# Lipoprotein LpqN: fitting a helical minibinder to a mixed surface

Lipoprotein LpqN from Tsukamurella poses a mixed chemical problem. The site considered here joins strands lined with serine, threonine and glutamine to loops bearing tryptophan, methionine, leucine and proline, with arginines and a few acids scattered among them. A binder must cover the greasy parts without stranding the polar and charged ones. Structures and outcomes here are computed, not measured: each verdict on binding reflects how a structure prediction model scored the modelled interface.

The target sequence is: MRRIVGFLLATALLATSCGTQKPAINGGPERSTCDATKPTGEAVILEAPITVKIPKLPRWWTAERTMPDSLSVITRQPERLLSASLTIRVGQATRQDDAEGSLQFLAGLRMPSWKETSREAIRVCGLRGIESVGVYEEPRTVHSRDSDKRPYSRQLTKAFLLVGDRVGTTLYMIQASVRISDETTEFDTDIALMLDNLEIVRS

The starting binder, a small helical protein rich in acidic residues, is: MSEFERFKREFIRLLRNGGDPEEFEDFFEDFEDYIYDNEDDPDVLKLLVLLDEFLDIMQFYDPKDPTVYFRFYILEF

Here is the predicted structure of the unmutated complex.
Amino acid sequence: MRRIVGFLLATALLATSCGTQKPAINGGPERSTCDATKPTGEAVILEAPITVKIPKLPRWWTAERTMPDSLSVITRQPERLLSASLTIRVGQATRQDDAEGSLQFLAGLRMPSWKETSREAIRVCGLRGIESVGVYEEPRTVHSRDSDKRPYSRQLTKAFLLVGDRVGTTLYMIQASVRISDETTEFDTDIALMLDNLEIVRS
Amino acid sequence: MSEFERFKREFIRLLRNGGDPEEFEDFFEDFEDYIYDNEDDPDVLKLLVLLDEFLDIMQFYDPKDPTVYFRFYILEF
Repeated sequence: MRRIVGFLLATALLATSCGTQKPAINGGPERSTCDATKPTGEAVILEAPITVKIPKLPRWWTAERTMPDSLSVITRQPERLLSASLTIRVGQATRQDDAEGSLQFLAGLRMPSWKETSREAIRVCGLRGIESVGVYEEPRTVHSRDSDKRPYSRQLTKAFLLVGDRVGTTLYMIQASVRISDETTEFDTDIALMLDNLEIVRS
Repeated sequence: MSEFERFKREFIRLLRNGGDPEEFEDFFEDFEDYIYDNEDDPDVLKLLVLLDEFLDIMQFYDPKDPTVYFRFYILEF
């Protein structure tokens, strides 16, 4: 794991990403349509100020709620410590009167070691968002007590979702974060299935 | 008290106290060391999820305005 404390104040990404990817007229391609006419299978549900659902898949363990208004599912191969996780989080927008500014602000925050490879406008259930894909590379060293750590390699994918209407007077945003080892494509189909069938229950 | 609860409490304490960069760096080093040293721990998946959640929170932590992440991530700790 890289040391990342200076990362907490990094806003430089907001200034550097202009022009490489332009949103479509209505905010990009639809990731999930929230088609109410489709049969719903078993789901994992985050009940928060905005309710979010994903398909429950075999081999994916649903974590006990560890943080407010968040839901995590994870899978791994214990023999090699390869894992993938999807975390869904609902939170208040950082700028209550500027939903687009809040979205751009959150999309611009990055750990120093994260290298963005793509950013594009998306829609989820008709809501505008940003999908950011990148590589977060961790050192791979032989385990020793004090100097060498070899966690797993990771790839971070963010999707920021903008909820149009308020819940009461509060504007909320939804984040789905994916972490996956770049050493395997084993989990790619499952991740895509969950993201493409993510449902947001709106008023 | 479990190691899961110990790491959770320590992270929350750092957030509430406005921990400096070195304090968070030391915390994550200790947490990652524990996970690597205890790969056989039956709670390892739970610990990996907790680590992921902490890293997500750190992406939005602003020591100049620490209430930002309390509004977005940790309003009800």

The model could not place this first incumbent on the target with confidence, so its residues had no contacts that could be relied on.

## F24L/F60Y/Y73Q

F24 sat in helix 2, F60 in helix 3 and Y73 in helix 4, none with a dependable target contact. The mutations shortened one aromatic to an aliphatic, gave another a hydroxyl and replaced the third with an amide.

The F24L/F60Y/Y73Q variant was predicted to bring no gain and no loss, and the incumbent stayed. The new side chains had no reliable placement either, so the contacts offer no explanation.

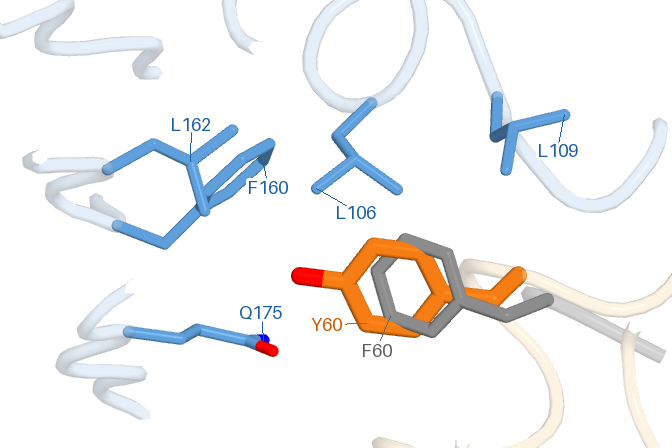
Close-up of F60Y, with the old side chain gray, the new one orange and target residues L106, L109, F160, L162 and Q175 blue. These views use one predicted model apiece and draw its polar contacts as dashes; the description keeps to bonds found in a majority of the models.

## L50K/D62Y/V68F

L50 lay in helix 3, D62 in the following loop and V68 in helix 4, all without a trustworthy position against the target. L50K put a cation in place of an aliphatic chain, while the other two mutations introduced aromatic rings.

Here L50K/D62Y/V68F was predicted to lower binding, and it was dropped. The complex remained uncertain, so the loss cannot be assigned to any one of the three.

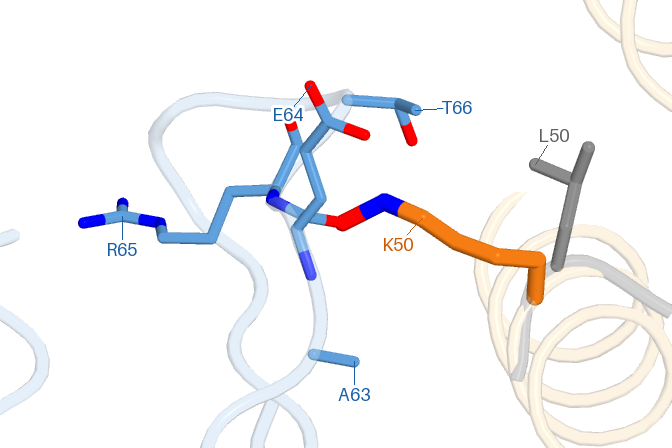
Close-up of L50K beside target residues A63, E64, R65 and T66.

## E29H/Y61H/L75A

E29 of helix 2, Y61 of the loop after helix 3 and L75 near the C-terminus had no settled contacts in the incumbent. Two became histidine, and the leucine was trimmed to alanine.

Despite E29H/Y61H/L75A, the interaction was predicted to be undisturbed, and the incumbent was kept. With the new residues equally unplaced, the structure does not show why the changes were tolerated.

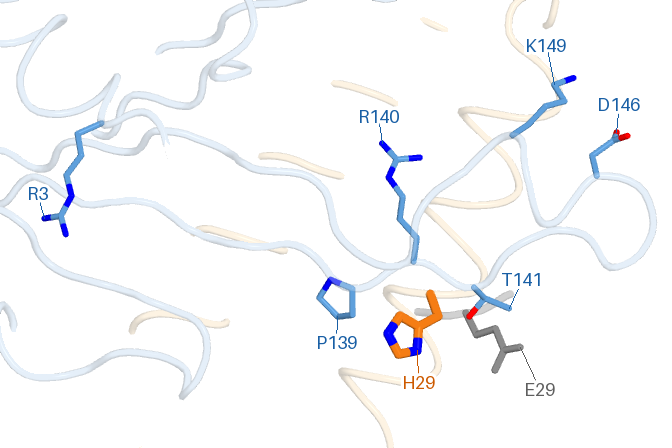
Close-up of E29H with target residues R3, P139, R140, T141, D146 and K149.

## E32D/M58E/P63V

E32 in helix 2, M58 in helix 3 and P63 in the next loop started without reliable partners. E32D kept the charge on a shorter chain, M58E exchanged a greasy side chain for an acid, and P63V removed a proline.

With E32D/M58E/P63V, the binder was predicted to rank below the incumbent, which was retained. No firm contacts appeared, leaving the cause open.

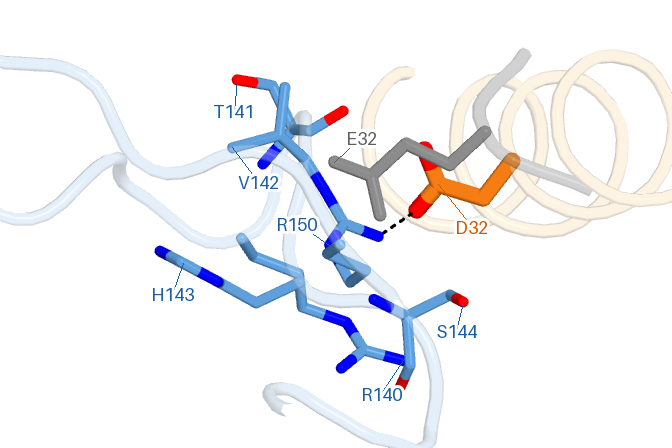
Close-up of E32D, the old binder laid onto the new pose, with target residues R140, T141, V142, H143, S144 and R150.

## E25Y/F60K/D62I

The incumbent's E25 (helix 2), F60 (helix 3) and D62 (loop) had no defined role at the interface. This variant replaced an acid with tyrosine, an aromatic with lysine and a second acid with isoleucine.

A binder carrying E25Y/F60K/D62I was predicted to have lower affinity for the target, so the mutations were not carried forward. They altered charge in several places at once, and the uncertain pose gives no way to separate them.

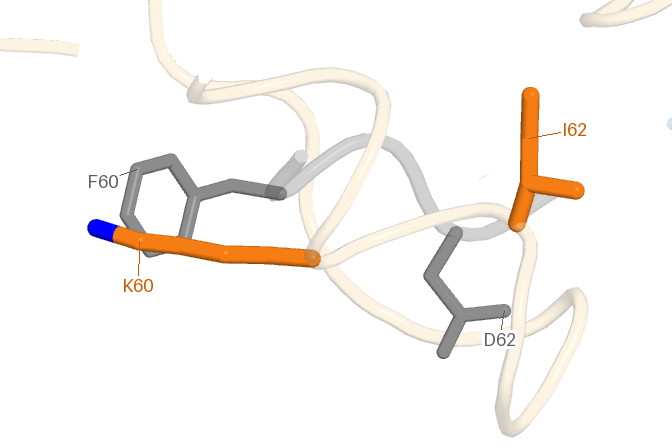
Close-up of F60K and D62I, the old binder laid onto the new pose, with no target residue near enough to be drawn.

## D33E/L50Y/R71L

D33 in helix 2, L50 in helix 3 and R71 in helix 4 again had no dependable contacts to lose. D33E lengthened an acid, L50Y brought in a phenol, and R71L removed a positive charge.

The D33E/L50Y/R71L variant was predicted to bind the target worse and was dropped. Its residues were no better placed than those they replaced, so the reason stays unknown.

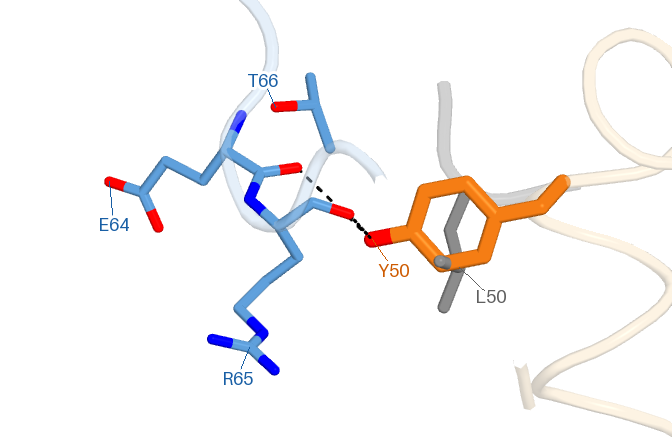
Close-up of L50Y beside target residues E64, R65 and T66.

## E39M/L48Q/F60I

E39 sat in the loop after helix 2, with L48 and F60 in helix 3; the model assigned none a reliable contact. The mutations removed an acid, made a leucine polar and replaced a ring with a branched aliphatic.

Here E39M/L48Q/F60I was predicted to lower binding, leaving the incumbent in place. The contacts cannot say which change mattered.

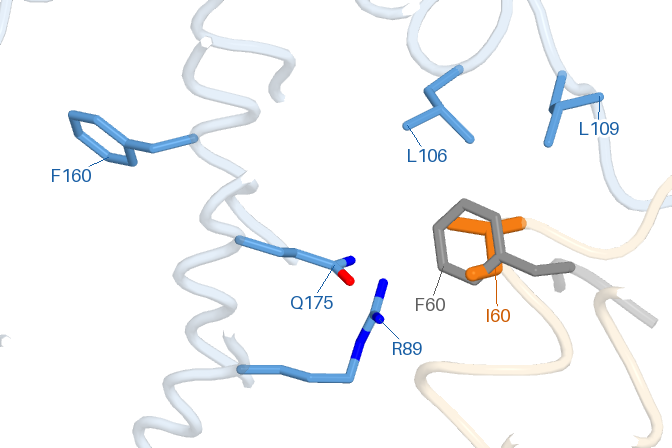
Close-up of F60I with target residues R89, L106, L109, F160 and Q175.

## K8M/F11V/L45F

K8 and F11 belonged to helix 1 and L45 to helix 3, all lacking a confident position on the target. K8M gave up a positive charge, F11V reduced bulk, and L45F enlarged a leucine into an aromatic.

Due to K8M/F11V/L45F, the interaction was predicted to be undermined, and none of the three was kept. The modelled complex stayed too uncertain to supply a reason.

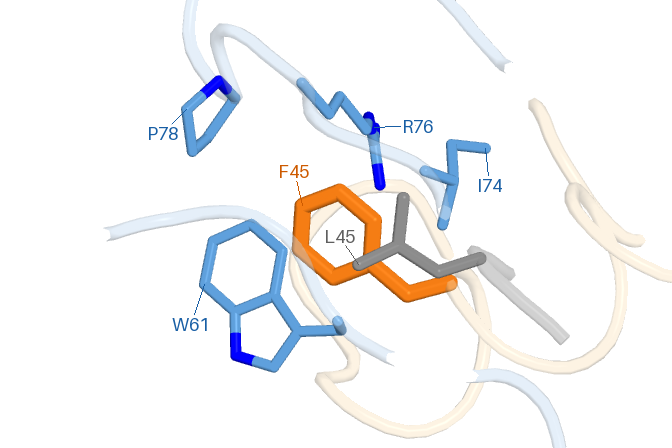
Close-up of L45F with target residues W61, I74, R76 and P78.

## D33F/D62Q/F72Y

D33 (helix 2), D62 (loop) and F72 (helix 4) had no established partners. Two acids became a phenylalanine and a glutamine, while F72Y added a single hydroxyl to a ring.

With D33F/D62Q/F72Y, the binder was predicted to rank below the incumbent, which remained unchanged. No interpretable contacts emerged, and the three effects are inseparable.

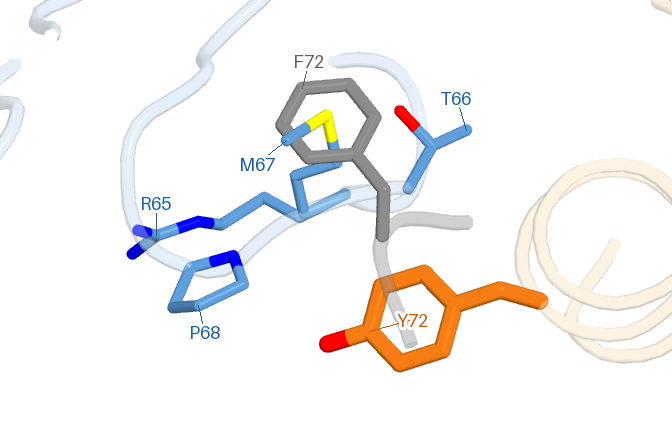
Close-up of F72Y, the old binder laid onto the new pose, with target residues R65, T66, M67 and P68.

## P21V/I57E/Y73D

P21 in helix 2, I57 in helix 3 and Y73 in helix 4 were likewise without reliable contacts. Valine replaced the proline, and acids replaced both the isoleucine and the tyrosine.

Should the binder carry P21V/I57E/Y73D, its affinity was predicted to fall, so the incumbent stood. Two further acids on an already acidic binder may not have helped, but no contact confirms that.

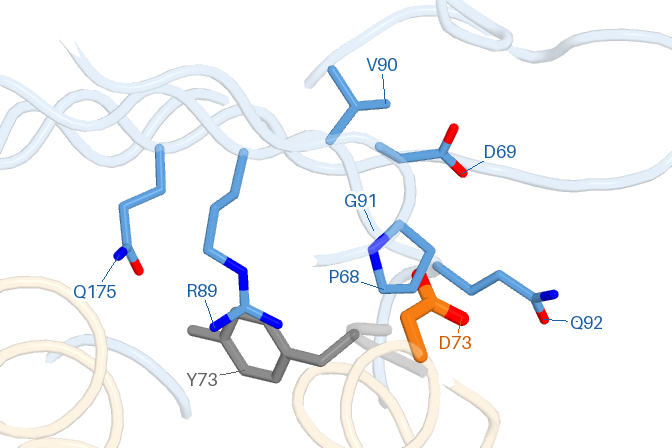
Close-up of Y73D with target residues P68, D69, R89, V90, G91, Q92 and Q175.

## E25I/Y36W/D65N

E25 and Y36 sat in helix 2 and D65 in the loop before helix 4, still without trustworthy contacts. The mutations turned an acid into an aliphatic, a phenol into an indole and another acid into its neutral amide.

The E25I/Y36W/D65N variant was predicted to bind the target far better and became the incumbent, with all three mutations carried forward. The model now placed the complex confidently. I25 lay against the target's P139, R140 and Y152, and W36 covered H143 and R145; N65 had no steady contact. Greasier side chains probably suited the first two places, although no variant separated the three changes.

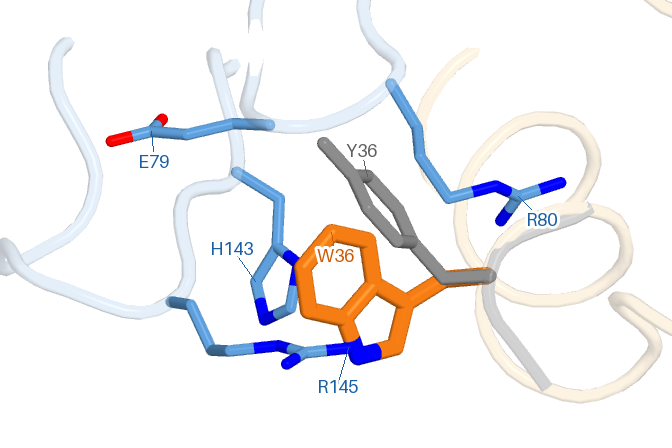
Close-up of Y36W, the old binder laid onto the new pose, with target residues E79, R80, H143 and R145.

## L45I/I57W/Y61V

With contacts now defined, L45 in helix 3 rested on the target's W61, and I57 in the same helix sat against R89. Y61, in the following loop, only grazed R110, M111 and P112. L45I moved the branch of an aliphatic chain, I57W added a large ring system, and Y61V removed a ring.

Here L45I/I57W/Y61V was predicted to lower binding greatly, and the incumbent was retained. The confident placement disappeared, taking any dependable contacts with it. Altered side-chain shape at several contact points may be responsible, but the share of each is unknown.

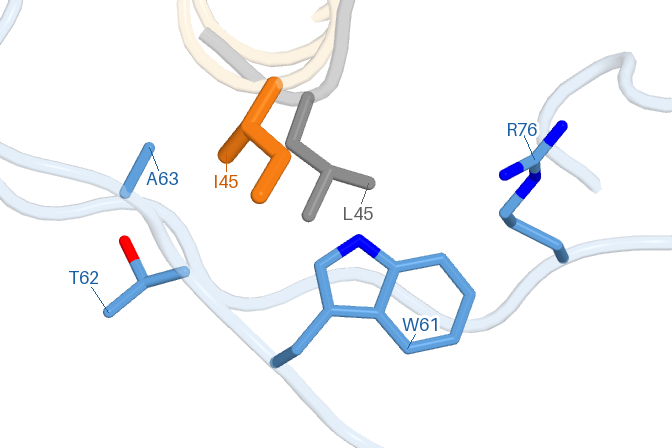
Close-up of L45I, the variant laid onto the earlier design's pose, with target residues W61, T62, A63 and R76.

## V49I/L55K/F60R

All three residues lay in helix 3. V49 nestled against the target's T62, A63 and T66; L55 touched E138, R140 and R179; F60 covered R110 and Q175. The mutations lengthened an aliphatic chain and installed two cations.

Due to V49I/L55K/F60R, the interaction was predicted to be reinforced, and this variant became the incumbent. I49 kept T62 and T66 and reached S72 and I74. K55 formed a salt bridge with E138 and a hydrogen bond to T141. R60 hydrogen-bonded to Q175 and the backbone of L106, and lay along L106, L109, R110 and L161, despite the like charge of nearby R110. The most straightforward inference is that a lysine facing E138 helped, though the three mutations were never tested apart.

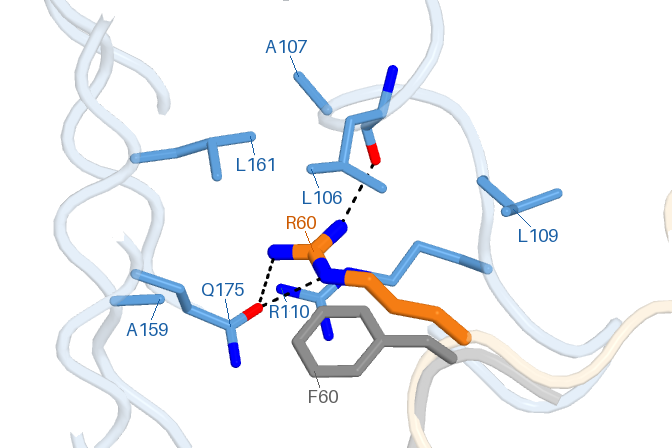
Close-up of F60R with target residues L106, A107, L109, R110, A159, L161 and Q175.

## I35L/M58A/L75P

I35 in helix 2 rested on the target's L81, M58 in helix 3 made slight contact with M111 and P139, and L75 near the C-terminus covered M67. One aliphatic was exchanged for another, methionine was cut back to alanine, and leucine gave way to proline.

With I35L/M58A/L75P, the binder was predicted to rank below the incumbent, which was kept. The whole pose shifted. L35 moved to Y152, A58 kept only a light touch on M111, and P75 met P68. Elsewhere, K8 lost M67, E32 lost L81 and W36 lost R80, while P21 and F24 gained M111. The loss of hydrophobic bulk may have contributed, but the shift blurs any assignment.

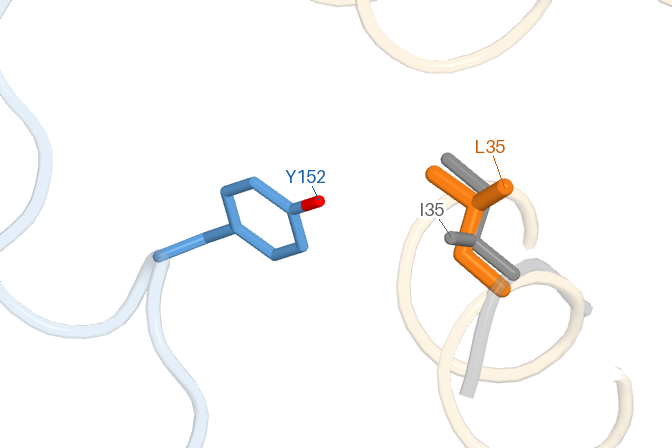
Close-up of I35L, the old binder laid onto the new pose, with target residue Y152.

## L45Y/D56E/R60Y

These residues were all in helix 3. L45 leaned on the target's W61. D56 paired with R89 in a salt bridge, hydrogen-bonded to Q175 and S177, and touched T87. R60 held Q175 and the backbone of L106 while lying along L106, L109, R110 and L161. The variant introduced two tyrosines and lengthened the acid.

Should the binder carry L45Y/D56E/R60Y, its affinity was predicted to fall sharply; the incumbent survived. Y45 still covered W61 and added I74, so that contact does not explain the loss. E56 kept S177 but gave up the salt bridge with R89, and Y60 kept Q175 but not L106 or L161. The lost charge pairing is a plausible contributor, though not an isolated one.

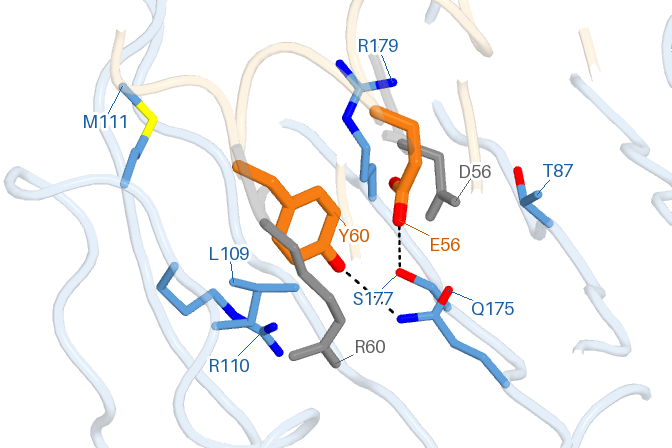
Close-up of D56E and R60Y with target residues T87, L109, R110, M111, Q175, S177 and R179.

## G19A/E53Q/I74L

G19, in the loop between helices 1 and 2, had no steady target contact. E53 in helix 3 hydrogen-bonded to the target's T66 and S70 and lay against M67 and S72, while its backbone bonded to R89. I74, in the C-terminal loop, lightly touched P68 and D69. The mutations added a methyl group, neutralized an acid and reshaped an aliphatic chain.

The G19A/E53Q/I74L variant was predicted to bind the target better and became the incumbent. A19 still had no steady contact. Q53 hydrogen-bonded to T66, S70 and S72 and kept M67, though the backbone bond to R89 was lost. L74 settled more fully on P68 and D69 and reached Q92. A neutral amide probably suits this threonine and serine patch, but its effect was not separated from that of L74.

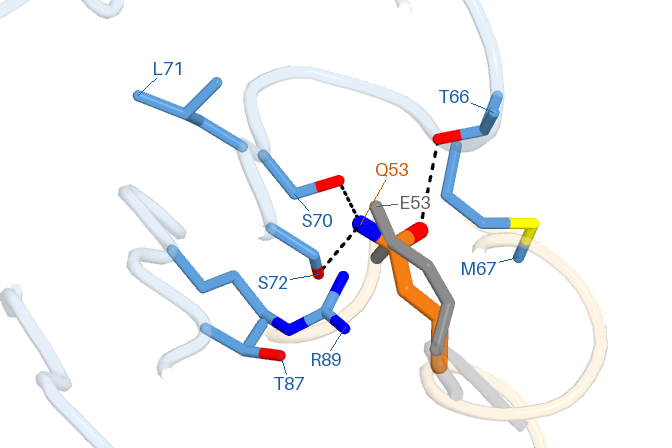
Close-up of E53Q with target residues T66, M67, S70, L71, S72, T87 and R89.

## E32S/I49E/F72Y

E32 in helix 2 covered the target's L81 and hydrogen-bonded to T141. I49 in helix 3 sat against T62, A63 and I74, and F72 in helix 4 was surrounded by R89, G91, L106, M173 and Q175. The mutations shortened an acid to serine, placed an acid where isoleucine had been and added a hydroxyl to the phenylalanine.

Here E32S/I49E/F72Y was predicted to lower binding greatly, and the incumbent held. The model no longer placed the complex confidently, so no new contacts can be trusted. A charge at position 49, where the old side chain met A63 and I74, is a likely contributor, but the other two changes cannot be excluded.

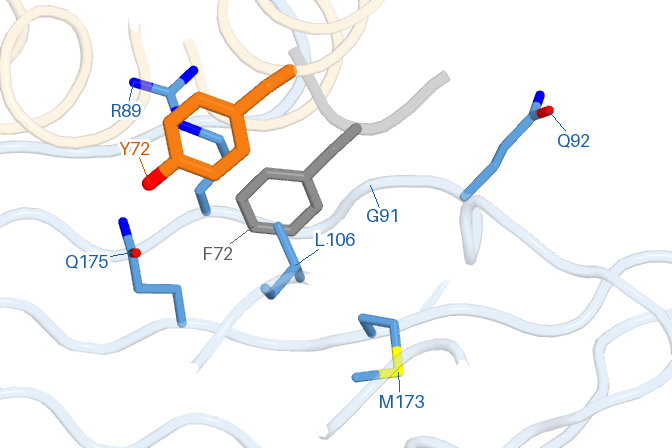
Close-up of F72Y, the variant laid onto the earlier design's pose, with target residues R89, G91, Q92, L106, M173 and Q175.

## The best design

The best design overall was the G19A/E53Q/I74L variant, which also carried E25I/Y36W/D65N and V49I/L55K/F60R. It was predicted to bind far better than the starting binder, with a confidently modelled interface. Its sequence is: MSEFERFKREFIRLLRNGADPEEFIDFFEDFEDYIWDNEDDPDVLKLLILLDQFKDIMQRYDPKNPTVYFRFYLLEF

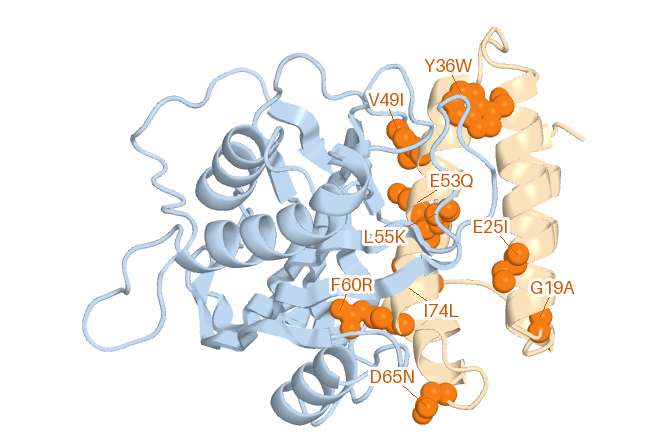
The whole final complex, with the target pale blue, the binder pale orange and the side chains that differ from the start shown as orange spheres.

## What this target wants from a binder

The predictions favor a helix 3 that carries much of the interface. Its greasy positions need aliphatic side chains: L45 on the target's W61 and I74, I49 on T62, A63 and I74, and L48 on I74, R76 and L81. Every replacement tried at L45 came in a losing variant, whether isoleucine, phenylalanine or tyrosine, though always with other changes. At position 49, isoleucine arrived in a winning variant and glutamate in a losing one.

The same helix needs polar groups matched to their neighbors. The models favor an acid at D56 facing R89, a lysine at K55 facing E138, and a neutral glutamine at Q53 among T66, S70 and S72. Position 60 is subtler. Arginine reaches Q175 and the backbone of L106 and L109, yet lysine lost in an earlier, poorly placed variant, so positive charge alone is not a safe rule.

Helix 2 appears to want an aliphatic at I25 near P139 and an aromatic at W36 over R80, L81 and R145. At its far end, E39 pairs with R145. In helix 4, F72 fills a largely greasy setting, and both variants with tyrosine there lost. Beyond it, L74 covers P68, D69 and Q92.

What to avoid, on these predictions, is charge in the aliphatic contacts, loss of the acid facing R89, and casual reshaping of residues that already fit. These lessons remain provisional, because every mutation was tested alongside others.